The target was an Lrp/AsnC family transcriptional regulator from Cellvibrionales. Its site combined a helix face, a neighbouring strand and nearby loops.

Target sequence: MSLRVFISIKTNQHNEKWASKFKAVVDKIPGVQEVYRMGGETDYLLKAIVKDMPDYDRLYQQLIKADLFDVSAGFVMEEIKYTSELPL

Starting minibinder, 85 residues: GITYQRIRERKGEKYYILTFEMPSEKDGKLKELEFLVPIGSADAEKQVEEFERRFKEIFGDFSEKELIRQVLEFLKRQIERIVAQ

Predicted complex (target, then binder):
């Protein structure tokens, strides 16, 4: 059983010192599978897998050690489409 | 739908903004609950009770949806932590 979550992060610390701290924090969180630096309104997007909401809470408590400005989580209710095939 | 959760701290005013967004069971329309949580408030129990009341008023009864109940309990716990600061 698993709960997939996409976590959107905004920082008000746009510098390399914070970015290194953020990377160090997320690298230590087992459930975080993918981390992307984004363009647009979101600064970073994380793809994570947790067992349930109590497990997400533990992940969240570790994540906020990076001194974040905003954290937004979207929990996957249904996977409508998945493919690993490359488009031609 | 998409479940959305955001926590924010604002300097000069000691509180966090907790925002939750999802389709309401009452009409299927996307609704938003924005709840301001004072830091170091004396009454965590009242804050949590008011949050839960507004959550159910806006989004409806979720007795059959375990994930949503867990999300509600997660949000209530965050309120308790913020108030205890």
């Amino acid at each position: 059983m698993s709960l997939r979550v996409f976590i959107s992060i905004k920082t008000n610390q746009h510098n390399e010192k914070w970015a290194s701290k953020f990377k160090a924090v997320v690298d230590k969180i087992p459930g975080v599978q993918e981390v992307y630096r984004m363009g647009g309104e979101t600064d970073y997007l994380l793809k994570a897998i947790v067992k349930d909401m109590p497990d997400y809470d533990r992940l969240y408590q570790q994540l906020i050690k990076a001194d974040l400005f905003d954290v937004s989580a979207g929990f996957v209710m249904e996977e409508i489409k998945y493919t690993s095939e490359l488009p031609l | 739908g998409i479940t959305y959760q955001r926590i924010r701290e604002r300097k000069g005013e000691k509180y966090y903004i907790l925002t939750f967004e999802m389709p309401s069971e009452k009409d299927g329309k996307l609704k938003e609950l924005e709840f301001l949580v004072p830091i170091g408030s004396a009454d965590a129990e009242k804050q949590v009770e008011e949050f839960e009341r507004r959550f159910k008023e806006i989004f409806g009864d979720f007795s059959e949806k375990e994930l949503i109940r867990q999300v509600l309990e997660f949000l209530k716990r965050q309120i308790e932590r913020i108030v205890a600061q």

Every structure and outcome here came from computation, with predicted complexes judged at their interface and nothing measured.

Initially, the binder's second helix made most of the contacts. Its Leu67, Gln70, Val71 and Phe74 gathered around target Met53, while its Arg77, Gln78 and Arg81 engaged target Asp57. Each variant was built on the working design, the best so far, and all substitutions were in the binder.

## Position 81

Arg81→Trp made the modelled interaction much weaker. From the second helix, arginine had formed a salt bridge with target Asp57 and rested against target Gln61. Tryptophan found no stable contact, suggesting that bulk could not replace a flexible, positive side chain.

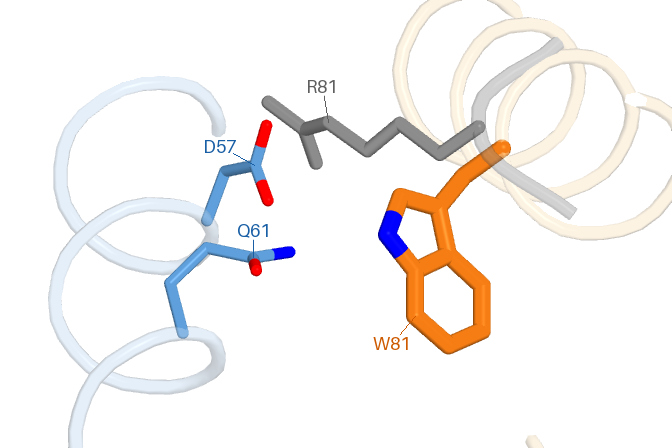
Arg81→Trp beside target Asp57 and Gln61, with the old side chain gray, the new one orange and target residues blue. The close-ups each come from a single predicted structure, whose polar contacts are dashed; some don't hold up in repeat predictions, and the text doesn't count them.

## Positions 6 and 74

With Arg6→Val/Phe74→Asn, the predicted interaction weakened sharply, and the binder could not be placed reliably. Binder Arg6, in the first strand, had only grazed target Asp70, whereas Phe74 had nestled among target Met53, Tyr56, Asp57 and Tyr60. Losing that ring was a plausible cause, though neither substitution was isolated.

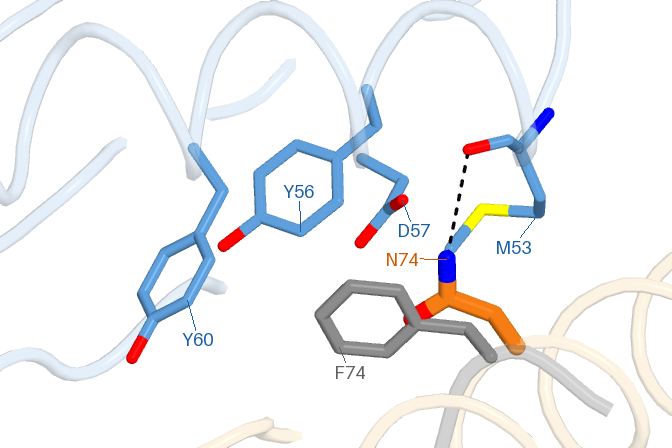
Phe74→Asn with target Met53, Tyr56, Asp57 and Tyr60.

## Positions 5 and 61

Gln5→Ile/Asp61→Gly gave a much stronger modelled interaction and became the working design. Neither original residue had held a steady contact, nor did the new loop glycine. The pose shifted, however: binder Ile5 met target Phe75 through packing and a backbone hydrogen bond. Binder Ile7 also reached that ring and bonded to the backbone of target Ala73, while binder Ile2 gained target Met77 and binder Arg8 left target Phe69. Isoleucine's preference for strands may have encouraged this pairing, but the credit belonged to both substitutions together.

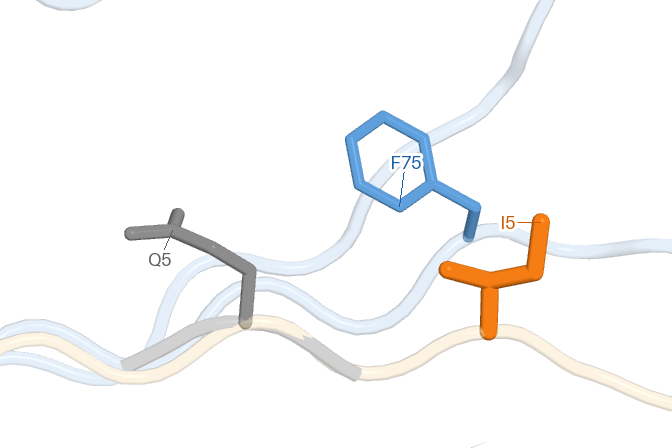
Gln5→Ile near target Phe75, with the old binder laid onto the new pose.

## Positions 6, 7 and 81

Arg6→Ile/Ile7→Arg/Arg81→Trp greatly weakened the computed interaction, leaving the pose uncertain. Binder Arg6 had merely skimmed the target strand, but Ile7 had lain against target Phe75. A charge probably suited that nonpolar spot poorly, and the tryptophan had already proved costly alone.

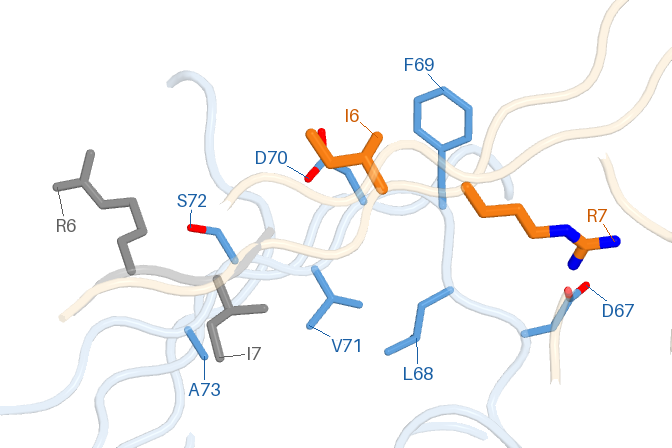
Arg6→Ile/Ile7→Arg laid onto the earlier design's pose, alongside target Asp67 through Ala73.

## Positions 7 and 81

After Ile7→Gly/Arg81→Tyr, the modelled interaction was far weaker, and no dependable pose emerged. Glycine removed the side chain that had met target Phe75 and may have loosened the strand. Tyrosine lacked the charge to bridge to target Asp57.

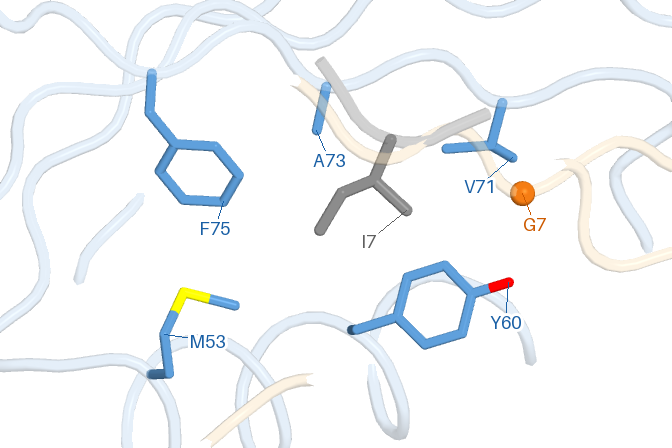
Ile7→Gly laid onto the earlier design's pose, with target Met53, Tyr60, Val71, Ala73 and Phe75.

## Positions 4 and 81

Tyr4→Trp/Arg81→Tyr left the predicted interaction much weaker and the binder's placement doubtful. Binder Tyr4, in a loop, had only brushed target Met77. Losing the arginine's salt bridge offered one explanation, although the larger ring at position 4 could have contributed.

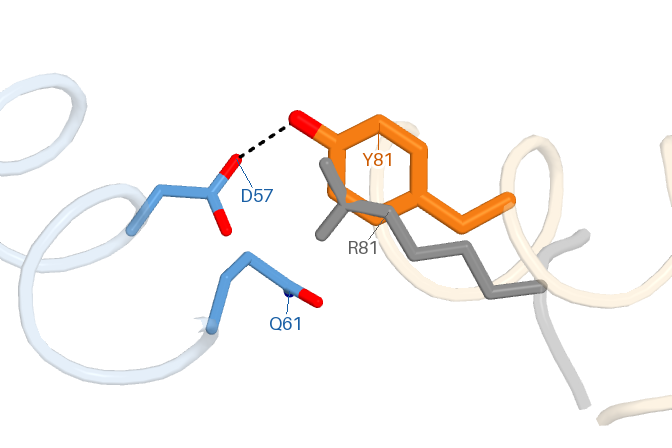
Arg81→Tyr beside target Asp57 and Gln61.

## Positions 4, 5 and 70

Tyr4→Lys/Ile5→Val/Gln70→Ser weakened the modelled interaction severely, with no trustworthy pose. Binder Gln70 had hydrogen-bonded to the backbone of target Met53 and leaned on target Pro54. Serine might have been too short for this, and valine might have covered target Phe75 less well. Neither effect could be separated from adding lysine near target Met77.

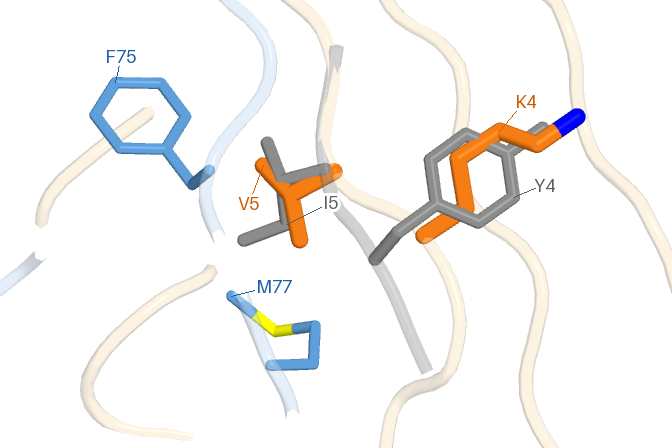
Tyr4→Lys/Ile5→Val with target Phe75 and Met77.

## Positions 9 and 81

For Glu9→Lys/Arg81→Met, the computed interaction was far weaker. Lysine kept the strand's backbone bond to target Val71 but lost glutamate's hydrogen bond to target Tyr60. Methionine gave up the bridge to target Asp57. New contacts from binder Lys11 to target Asp67 and Phe69 apparently could not compensate.

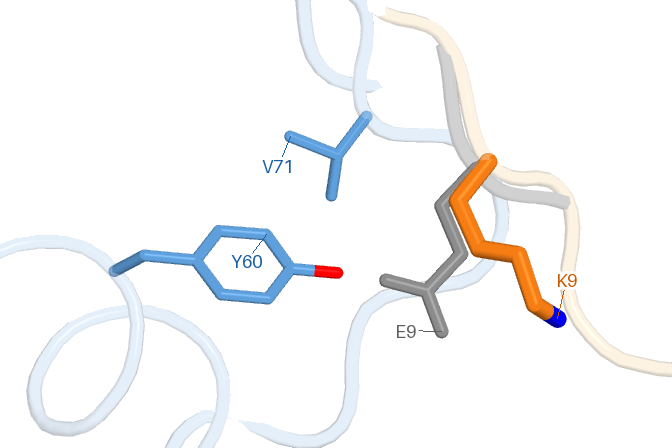
Glu9→Lys near target Tyr60 and Val71.

## Position 3

Thr3→Ser made the modelled interaction much weaker. Either loop residue scarcely reached target Met77, so the local contacts did not explain it. Elsewhere, binder Ile5, Arg10 and Gln70 lost packing against target Phe75, Phe69 and Pro54, respectively, while binder Lys11 and Tyr16 gained contacts.

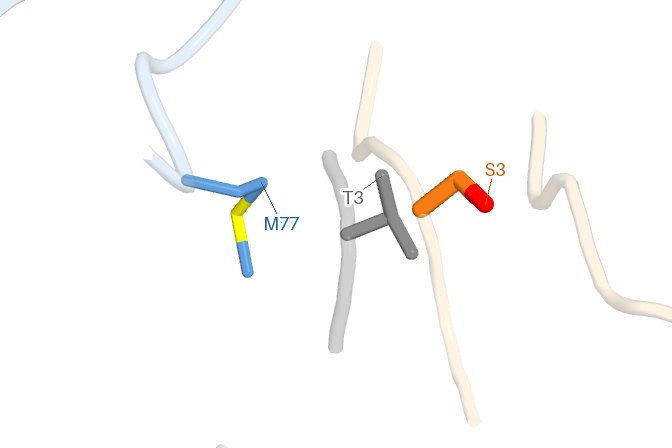
Thr3→Ser beside target Met77.

## Positions 2, 6 and 67

Ile2→Val/Arg6→Glu/Leu67→Ile produced a far weaker predicted interaction. Valine retained target Met77, glutamate gained a hydrogen bond to target Ser72, and binder residue 67 traded target Met77 for Met53. Binder Gln70 and Gln78 lost packing against target Pro54 and Tyr60, so the helix may have fitted less snugly.

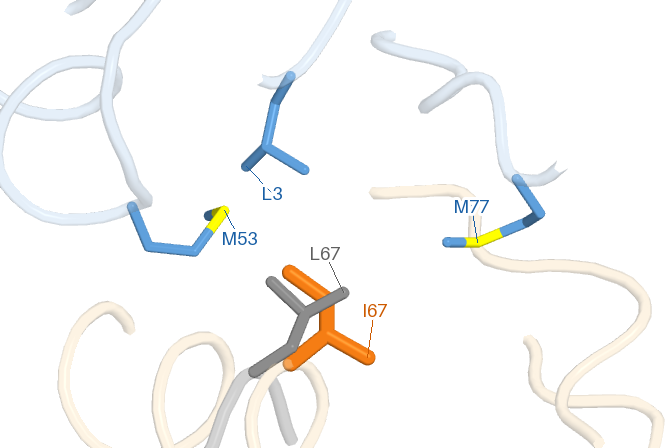
Leu67→Ile among target Leu3, Met53 and Met77.

## Position 9

Glu9→Ile strengthened the modelled interaction and was carried forward. The backbone bond to target Val71 remained, while packing against target Tyr60 replaced the hydrogen bond to it. Binder Ile7 also settled against target Ala73, though some packing elsewhere was lost. A nonpolar neighbour apparently suited the tyrosine ring better than a carboxylate, which is costly to remove from water.

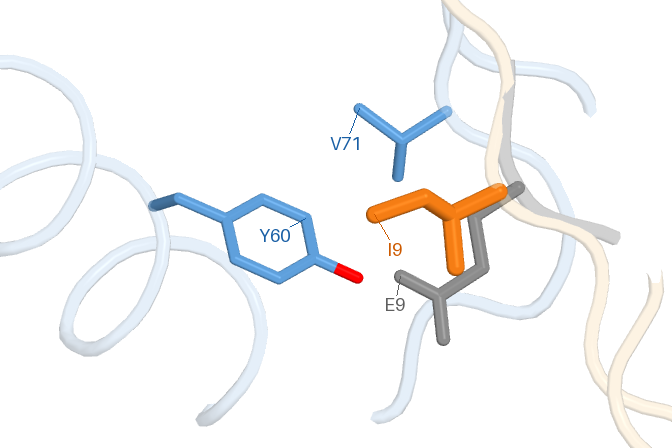
Glu9→Ile near target Tyr60 and Val71.

## Positions 3, 57 and 64

With Thr3→Ser/Glu57→Lys/Glu64→Asp, the computed interaction got weaker. Binder position 3 still only grazed target Met77, and positions 57, in the first helix, and 64, in a loop, had no lasting contacts either way. The effect seemed indirect: among other shifts, binder Leu67 lost target Leu3 and Met77.

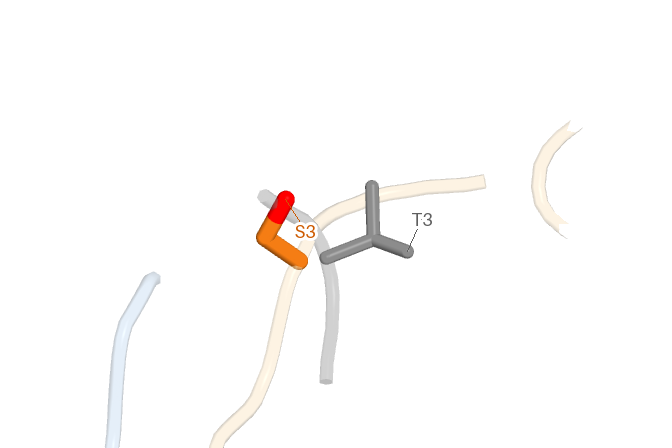
Thr3→Ser, with no target residue close enough to be drawn.

## Positions 3, 5 and 12

Thr3→Ser/Ile5→Leu/Gly12→Tyr made the modelled interaction stronger, and all three entered the working design. Leucine preserved isoleucine's contacts with target Phe75 and Met77, and serine stayed peripheral. Tyrosine reached from a loop to target Phe69, where glycine had made no steady contact. That aromatic packing plausibly helped, but was never isolated, and serine's earlier cost was either outweighed or dependent on context.

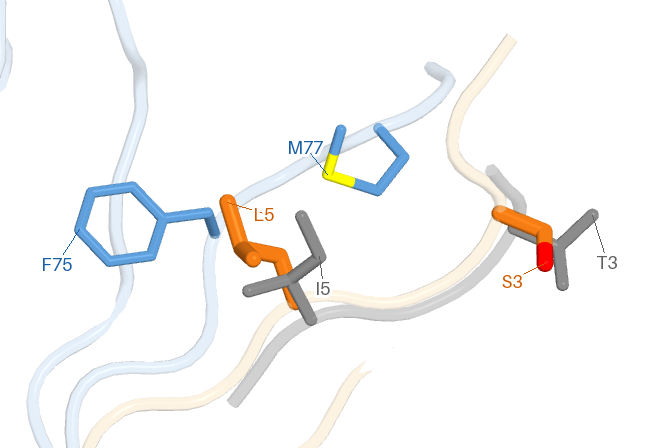
Thr3→Ser/Ile5→Leu with target Phe75 and Met77.

## Position 71

Val71→Ser left the predicted interaction about the same and was not kept. This helix position's packing against target Met53 dwindled to a light touch, while binder Lys11 gained packing against target Phe69. Neighbouring helix residues perhaps covered the methionine well enough.

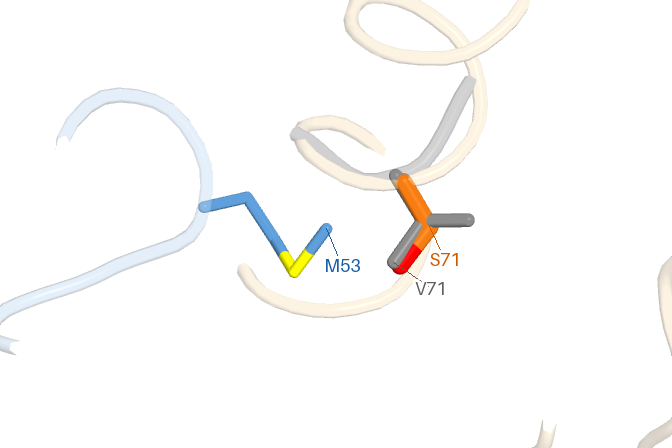
Val71→Ser beside target Met53.

## Positions 2, 74 and 77

After Ile2→Leu/Phe74→Met/Arg77→Asn, the modelled interaction was essentially unchanged, so the working design stood. Leucine kept target Met77, and methionine held target Tyr56 and Asp57 while losing Met53 and Tyr60. Binder Arg77's contact with target Asp57, already faint, vanished, as did binder Gln78's bond to it. Position 74 thus seemed to tolerate another sizeable nonpolar residue.

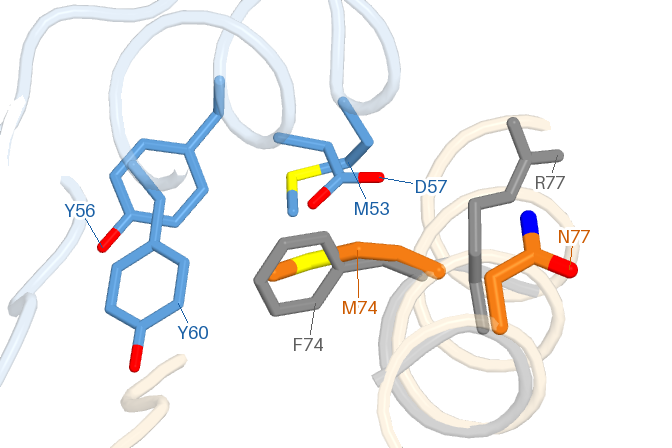
Phe74→Met/Arg77→Asn with target Met53, Tyr56, Asp57 and Tyr60.

## Position 6

Arg6→Trp weakened the computed interaction. Arginine by then hydrogen-bonded to target Ser72, whereas tryptophan simply lay against it. Despite gains farther along the strand, binder Ile2, Leu67 and Phe74 lost target Met77, Leu3 and Tyr60, respectively, suggesting that the bulky ring disturbed the wider fit.

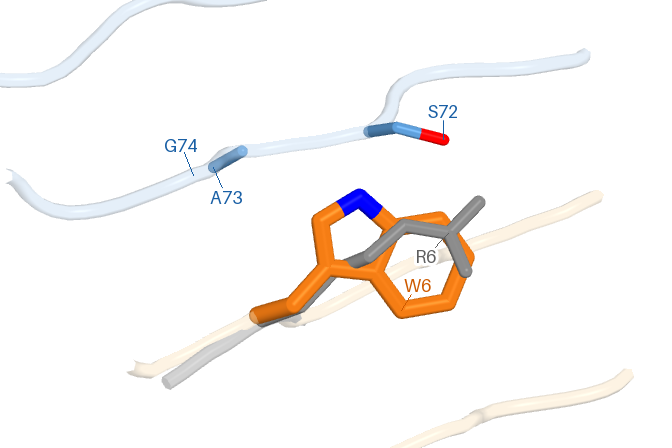
Arg6→Trp alongside target Ser72, Ala73 and Gly74.

## Positions 3, 12 and 17

Ser3→Ile/Tyr12→Met/Ile17→Lys gave a weaker modelled interaction. Binder position 3 remained marginal, and position 17, in the second strand, had no stable target contact before or after. Methionine lost tyrosine's packing against target Phe69, consistent with a useful role for the ring, although the other substitutions could also have mattered.

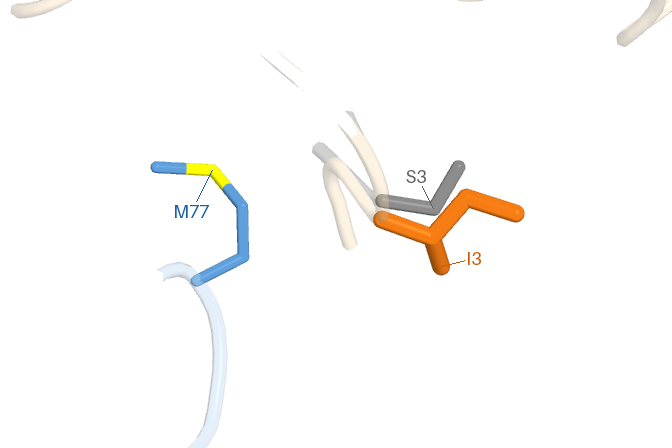
Ser3→Ile beside target Met77.

## Positions 2, 70 and 81

With Ile2→Arg/Gln70→Pro/Arg81→Thr, the predicted interaction weakened. Binder position 2 lost target Met77, which binder Ser3 picked up, and threonine lost target Asp57 and Gln61. Proline still rested on target Met53 but no longer bonded to its backbone or reached target Pro54, and it may have strained the helix.

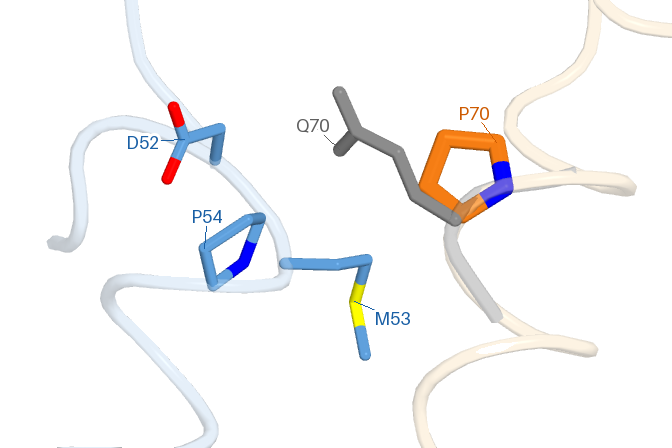
Gln70→Pro with target Asp52, Met53 and Pro54.

## The design and its target

The best design overall came from the Thr3→Ser/Ile5→Leu/Gly12→Tyr variant. It differed from the start by Thr3→Ser/Gln5→Leu/Glu9→Ile/Gly12→Tyr/Asp61→Gly, with a much stronger modelled interaction and a confidently predicted interface.

Final sequence: GISYLRIRIRKYEKYYILTFEMPSEKDGKLKELEFLVPIGSADAEKQVEEFERRFKEIFGGFSEKELIRQVLEFLKRQIERIVAQ

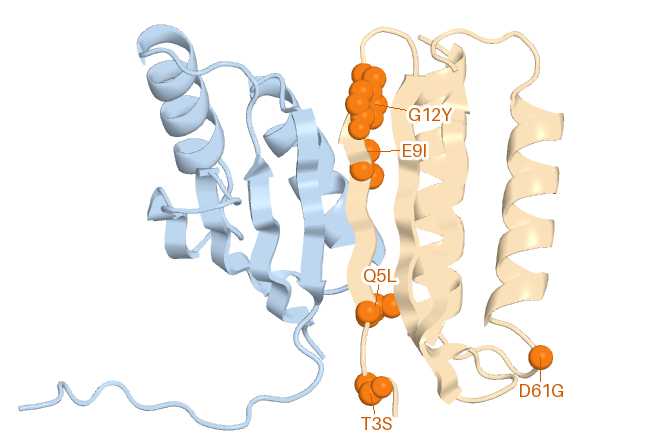
The final complex, with the target pale blue, the binder pale orange and side chains that differ from the start as orange spheres.

The predictions favored a binder strand pairing its backbone at positions 5, 7, 9 and 11 with target Phe75, Ala73, Val71 and Phe69. They favored aliphatic side chains at binder positions 2, 5, 7 and 9, covering target Met77, Phe75 and Tyr60, and probably an aromatic ring at 12. Binder Arg6 and Arg8 supplied polar partners for target Ser72 and Asp70.

On the binder helix, the favored arrangement kept Leu67 and a large nonpolar residue at 74, hydrogen-bonding glutamines at 70 and 78, and especially Arg81 opposite target Asp57. Positions 71 and 77 appeared more forgiving. The predictions argued against tryptophan at 6 or 81 and, on evidence from combined substitutions only, against other uncharged residues at 81, arginine at 2 or 7, glycine at 7, serine or proline at 70, and asparagine at 74.